# Side-chain swaps in a nanobody against a KTSC domain protein

The target was a KTSC domain-containing protein from Thermoactinomycetaceae.

Target sequence: MHIRFQTPHQYVFIHENVKHLLLVWNKEAARQLYVVEEKEDGLELRYPGETYTEVVLDQVEPVFFRQLQTEDGMESVVLGATFPYRDRLIGMYYNRENPAGYPYFFEIEDGDLKDIPDEEYEEVARTFLTEYPEYVEEVHEG

Starting nanobody, numbered sequentially rather than by an antibody scheme: QVQLVESGGGLVQVGGSLRLSCVVSGSSMEIAVLGWYRQAPGKRREMVADISFLGITKYAGSVKGRFTISRDNAKKTSYLQMNNVKPEDTGVYYCRLRGKYGYWGQGTQVTVSS

No binding measurements enter this account; every structure and effect is a prediction.

## Variant 1

Swapping glycine 26 to proline and serine 27 to alanine in the binder's CDR1 left predicted affinity about level with the reference, the starting design. Position 26 made no steady contact as either residue. Ser27 had hydrogen-bonded to target Glu122, which alanine could not do, so that bond appeared dispensable. Neither swap was kept.

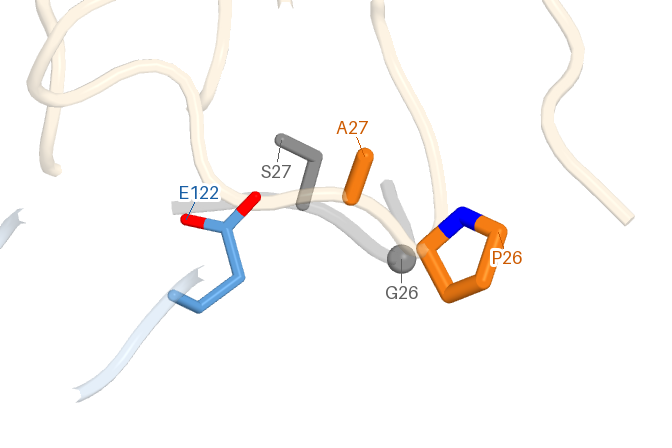
Serine 27 to alanine and glycine 26 to proline near target Glu122, with old side chains gray, new ones orange and target residues blue. Each close-up shows one of several predicted models, with close polar atoms joined by dashes; a bond that most other predictions lack is treated as absent in the text.

## Variant 2

The binder took serine 27 to asparagine and, in CDR3, tyrosine 101 to arginine, with essentially no change in predicted binding. Asn27 only grazed target Glu122. Arg101 formed a salt bridge with target Asp118, where tyrosine had packed and hydrogen-bonded, so one interaction may simply have paid for another. The reference stood.

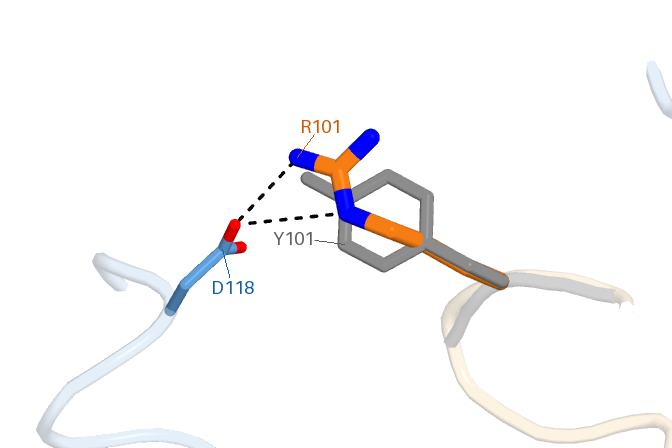
Tyrosine 101 to arginine beside target Asp118.

## Variant 3

With arginine 98 to lysine and glycine 99 to serine in CDR3, the modelled interaction was reinforced. Arg98 had formed a salt bridge with target Asp72. Lys98 paired with Glu71 instead, lay against the target's Tyr102 and Tyr104, and hydrogen-bonded to the latter. Ser99 packed on Tyr102, which glycine had scarcely reached.

A closer fit against these aromatic rings probably helped, though either swap could have been responsible. The gain came despite loss of the binder's Ser27 hydrogen bond. This variant became the reference.

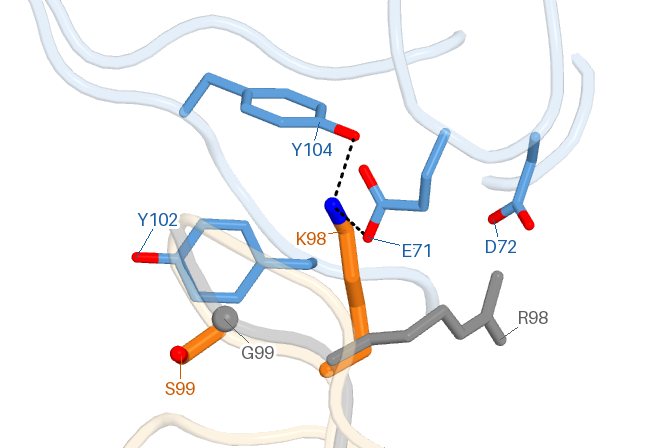
Arginine 98 to lysine and glycine 99 to serine with target Glu71, Asp72, Tyr102 and Tyr104.

## Variant 4

Serine 28 to methionine and isoleucine 31 to alanine, both in CDR1, made for a worse predicted binder. Met28 lay along the target helix at Glu122, Ala125 and Arg126, but the backbone hydrogen bond to Glu122 was gone. Ile31 had packed against target Pro103, Phe105, Ala125 and Leu129, whereas alanine made only glancing contacts. Underfilling that hydrophobic patch was a plausible cost, and both swaps were dropped.

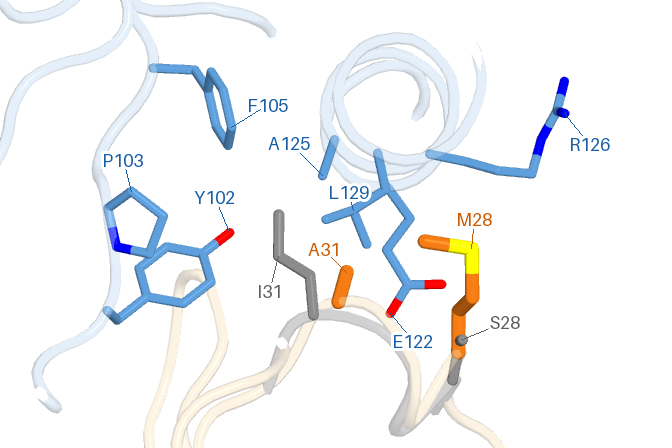
Isoleucine 31 to alanine and serine 28 to methionine among target Pro103, Phe105, Glu122, Ala125, Arg126 and Leu129.

## Variant 5

Phenylalanine 53 to valine and lysine 58 to arginine in CDR2, with glycine 102 to alanine in CDR3, came out stronger than the reference in the prediction. Phe53 had touched target Pro103, Leu129 and Val136; valine retained only Leu129. Arg58 hydrogen-bonded to target Asn98, where lysine had held no steady contact. Ala102 kept its backbone bond to target Glu71 and added packing there.

CDR1 contacts changed too. The binder's Ser27 regained Glu122, Ser28 bonded to Glu122 and Arg126, and Ile31 left Pro103 and Phe105 while packing along the helix. The added polar contacts may have outweighed the lost aromatic packing, but no single swap could be credited. All three were carried into the new reference.

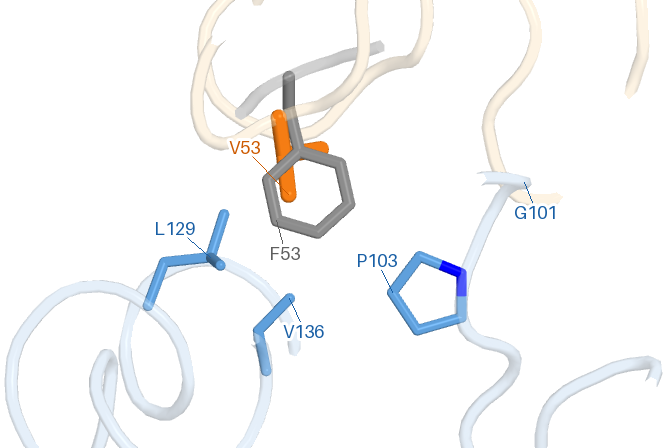
Phenylalanine 53 to valine near target Gly101, Pro103, Leu129 and Val136.

## Variant 6

The variant with isoleucine 31 to valine and lysine 100 to arginine was predicted to bind about as strongly as the reference. Val31 lost target Glu122 but still packed on Ala125, Arg126 and Leu129. In CDR3, Arg100 reproduced the lysine's hydrogen bond to the target's Ile116 backbone, its salt bridge with Asp118 and its packing on Tyr121. These conservative swaps seemed tolerated, but the reference stayed.

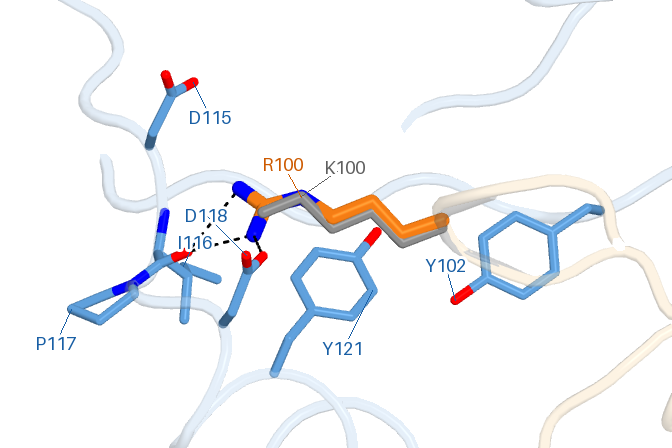
Lysine 100 to arginine beside target Ile116, Asp118 and Tyr121.

## Variant 7

Swapping serine 52 to leucine in CDR2 and serine 99 to phenylalanine sharply decreased predicted affinity. Leu52 packed on target Ala100, as serine had. Phe99 reached beyond target Tyr102 to Tyr121, Glu122 and Ala125, but the binder's Ser27, Ile31 and Val33 each lost a contact. The ring may have wedged against the helix and displaced CDR1. Neither swap was retained.

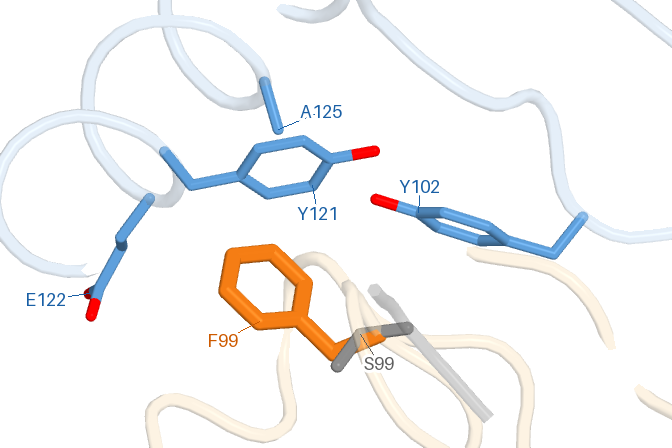
Serine 99 to phenylalanine among target Tyr102, Tyr121, Glu122 and Ala125.

## Variant 8

The binder received isoleucine 31 to leucine, tyrosine 101 to serine and alanine 102 to proline, and predicted binding declined steeply. Leu31 no longer reached target Ala125 or Leu129, and Ser101 gave up Asp118. Pro102, lacking an amide hydrogen, lost the backbone bond to target Glu71, and the binder's Lys98 lost its salt bridge there too. With several anchors disturbed, the blame could not be divided, and the reference held.

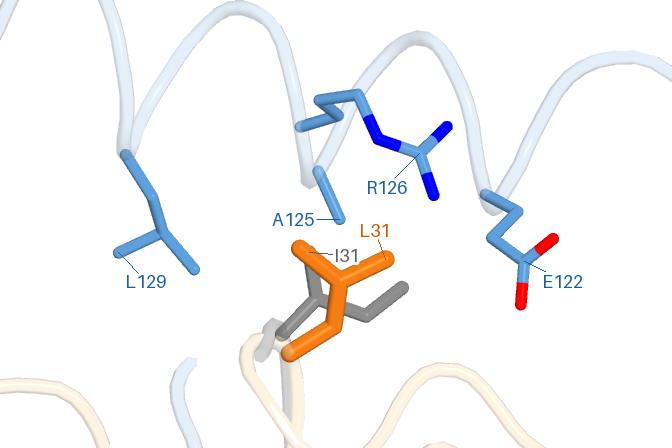
Isoleucine 31 to leucine against target Glu122, Ala125, Arg126 and Leu129.

## Variant 9

With serine 28 to tyrosine, arginine 96 to leucine and serine 99 to arginine, the modelled interaction was severely undermined. The complex could not be placed reliably, so there were no new contacts to read. In the reference, Ser28 had bonded to target Glu122 and Arg126, Arg96 in CDR3 had paired with target Asp72, and Ser99 had rested on Tyr102. Lost polar partners or added bulk could each have mattered. The variant was discarded.

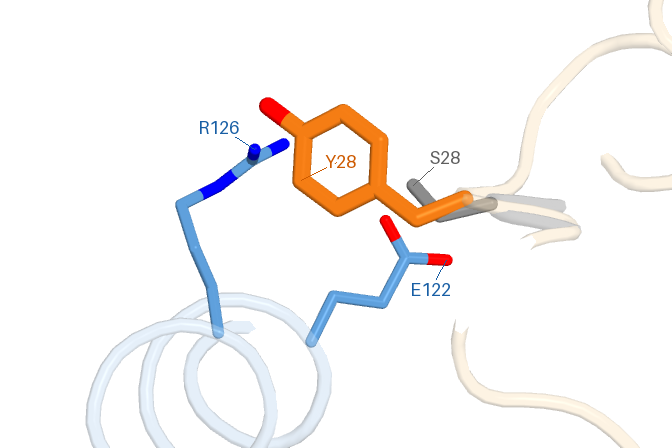
Serine 28 to tyrosine, with target Glu122 and Arg126.

## Variant 10

Glutamate 30 to valine in CDR1, arginine 58 to tyrosine and alanine 102 to arginine made for a much worse predicted binder. Val30 traded a salt bridge with target Arg126 for packing, and the binder's Ser28 also lost its bond to that arginine. Tyr58 touched target Ala100 instead of bonding to Asn98. Arg102 gained salt bridges with target Asp72 and Glu75 and a hydrogen bond to Tyr104. Those gains either failed to cover the losses or carried a cost of their own. None of the swaps was kept.

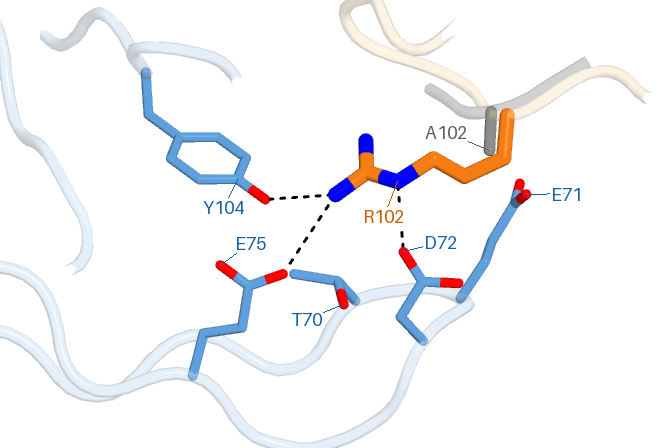
Alanine 102 to arginine near target Glu71, Asp72, Glu75 and Tyr104.

## Variant 11

Serine 27 to methionine with serine 99 to arginine was far weaker than the reference in the prediction. No trustworthy binding arrangement emerged to show what became of the serines' contacts with target Glu122 and Tyr102. Position 27 had tolerated other swaps, albeit smaller ones, and Arg99 was shared with variant 9, so suspicion fell mainly on the arginine. The reference was unchanged.

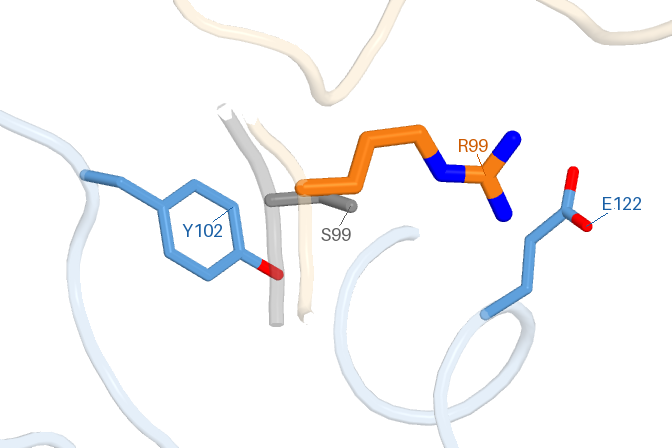
Serine 99 to arginine, with target Tyr102 and Glu122.

## Variant 12

The variant with serine 28 to isoleucine and serine 99 to glutamine was predicted to bind less strongly. Ile28 packed on target Glu122 and Arg126 but could not replace serine's hydrogen bonds to them. Gln99 kept target Tyr102 and extended to Glu122. The result fitted a preference for small residues at both positions without separating the two, and the serines stayed.

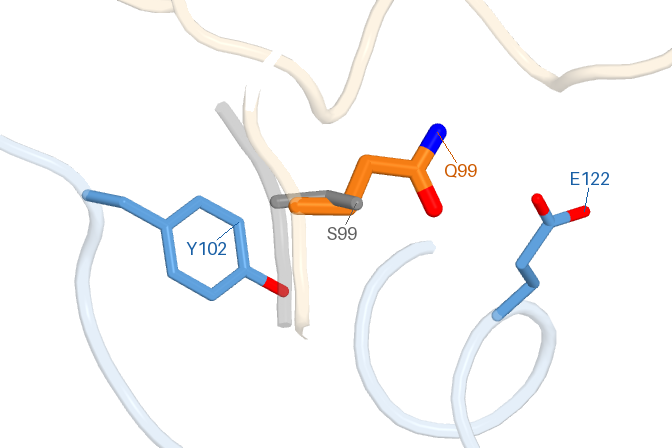
Serine 99 to glutamine beside target Tyr102 and Glu122.

## Variant 13

Swapping isoleucine 31 to methionine and lysine 100 to leucine greatly decreased predicted affinity. Met31 contacted the same target residues as the tolerated valine. Leu100 still packed on target Tyr121 but had no charged group for Asp118 or the Ile116 backbone, making it the likelier culprit. The binder's Ser27, Ser28 and Lys98 also lost polar contacts. Both swaps were dropped.

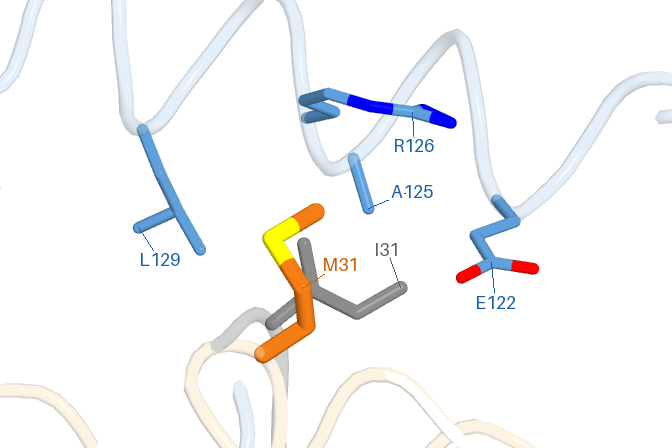
Isoleucine 31 to methionine against target Glu122, Ala125, Arg126 and Leu129.

## Variant 14

The binder took valine 33 to asparagine in CDR1 and lysine 100 to isoleucine, and predicted binding fell heavily. Asn33 kept target Tyr102 and exchanged packing on Gly101 for a hydrogen bond to the Ala100 backbone. Ile100, like leucine, retained only target Tyr121, and the binder's Lys98 and Ala102 lost their polar links to Glu71. This again suggested that position 100 needed its positive charge. The reference stood.

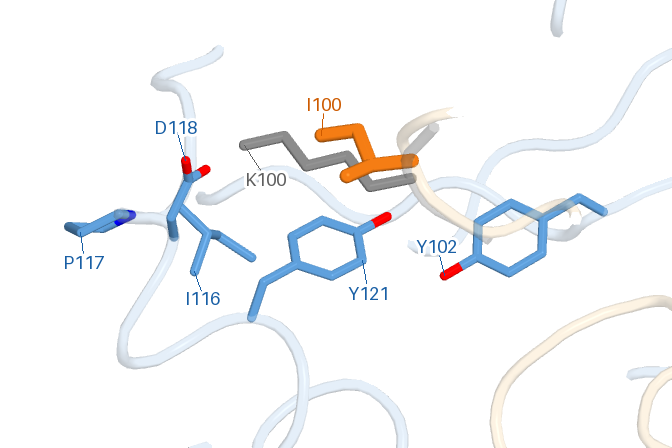
Lysine 100 to isoleucine beside target Ile116, Asp118 and Tyr121.

## Variant 15

With serine 52 to alanine and lysine 98 to arginine, the modelled interaction was badly undermined. Ala52 still packed on target Ala100. Arg98 kept target Tyr104, but moved its salt bridge from Glu71 to Asp72 and left Tyr102, while the binder's Ala102 lost its backbone bond to Glu71. This agreed with variant 3 in favoring lysine, although such modest contact changes did not fully explain so large a drop. Neither swap was kept.

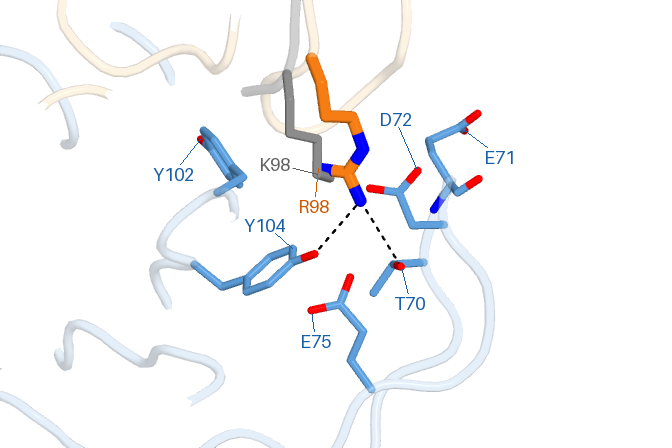
Lysine 98 to arginine with target Glu71, Asp72, Tyr102 and Tyr104.

## The best design and what the target wants

Variant 5 was the best overall, with far better predicted binding than the start and an interface modelled with moderate confidence. It carried Val53, Arg58, Lys98, Ser99 and Ala102.

Its sequence: QVQLVESGGGLVQVGGSLRLSCVVSGSSMEIAVLGWYRQAPGKRREMVADISVLGITRYAGSVKGRFTISRDNAKKTSYLQMNNVKPEDTGVYYCRLKSKYAYWGQGTQVTVSS

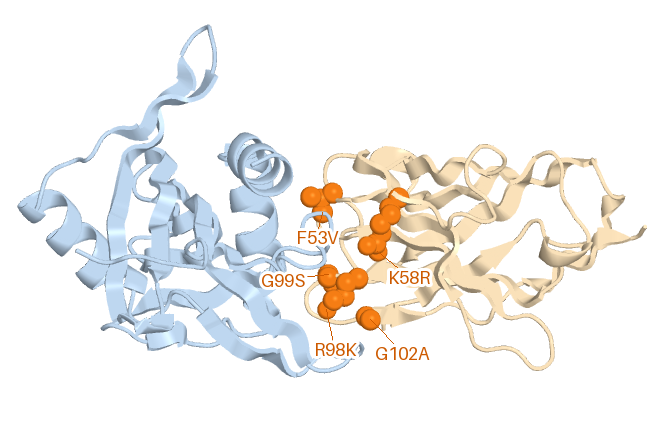
The final complex, with the target pale blue, the binder pale orange and the side chains that differ from the start as orange spheres.

Every variant combined swaps, so individual preferences remained inferences. In CDR3, the predictions favored positive charge facing the target's acidic residues: Arg96 at Asp72, Lys98 at Glu71 and the tyrosines, and lysine or arginine at 100 for Asp118 and the Ile116 backbone. They also favored a small serine at 99, tyrosine or arginine at 101 to engage Asp118, and alanine at 102 with its backbone free to bond to Glu71.

Against the target helix, they favored the binder's Ser28 and Glu30 as polar partners for Glu122 and Arg126, and a beta-branched isoleucine or valine at 31 over Ala125 and Leu129. In CDR2, they favored Val53 on target Leu129 and Arg58 reaching target Asn98, with Ser52 retained.

The predictions argued against bulk at binder positions 28 and 99, aliphatic residues at 100, arginine at 98 and proline at 102. Extra contacts tended not to pay when existing hydrogen bonds and salt bridges were lost along the way.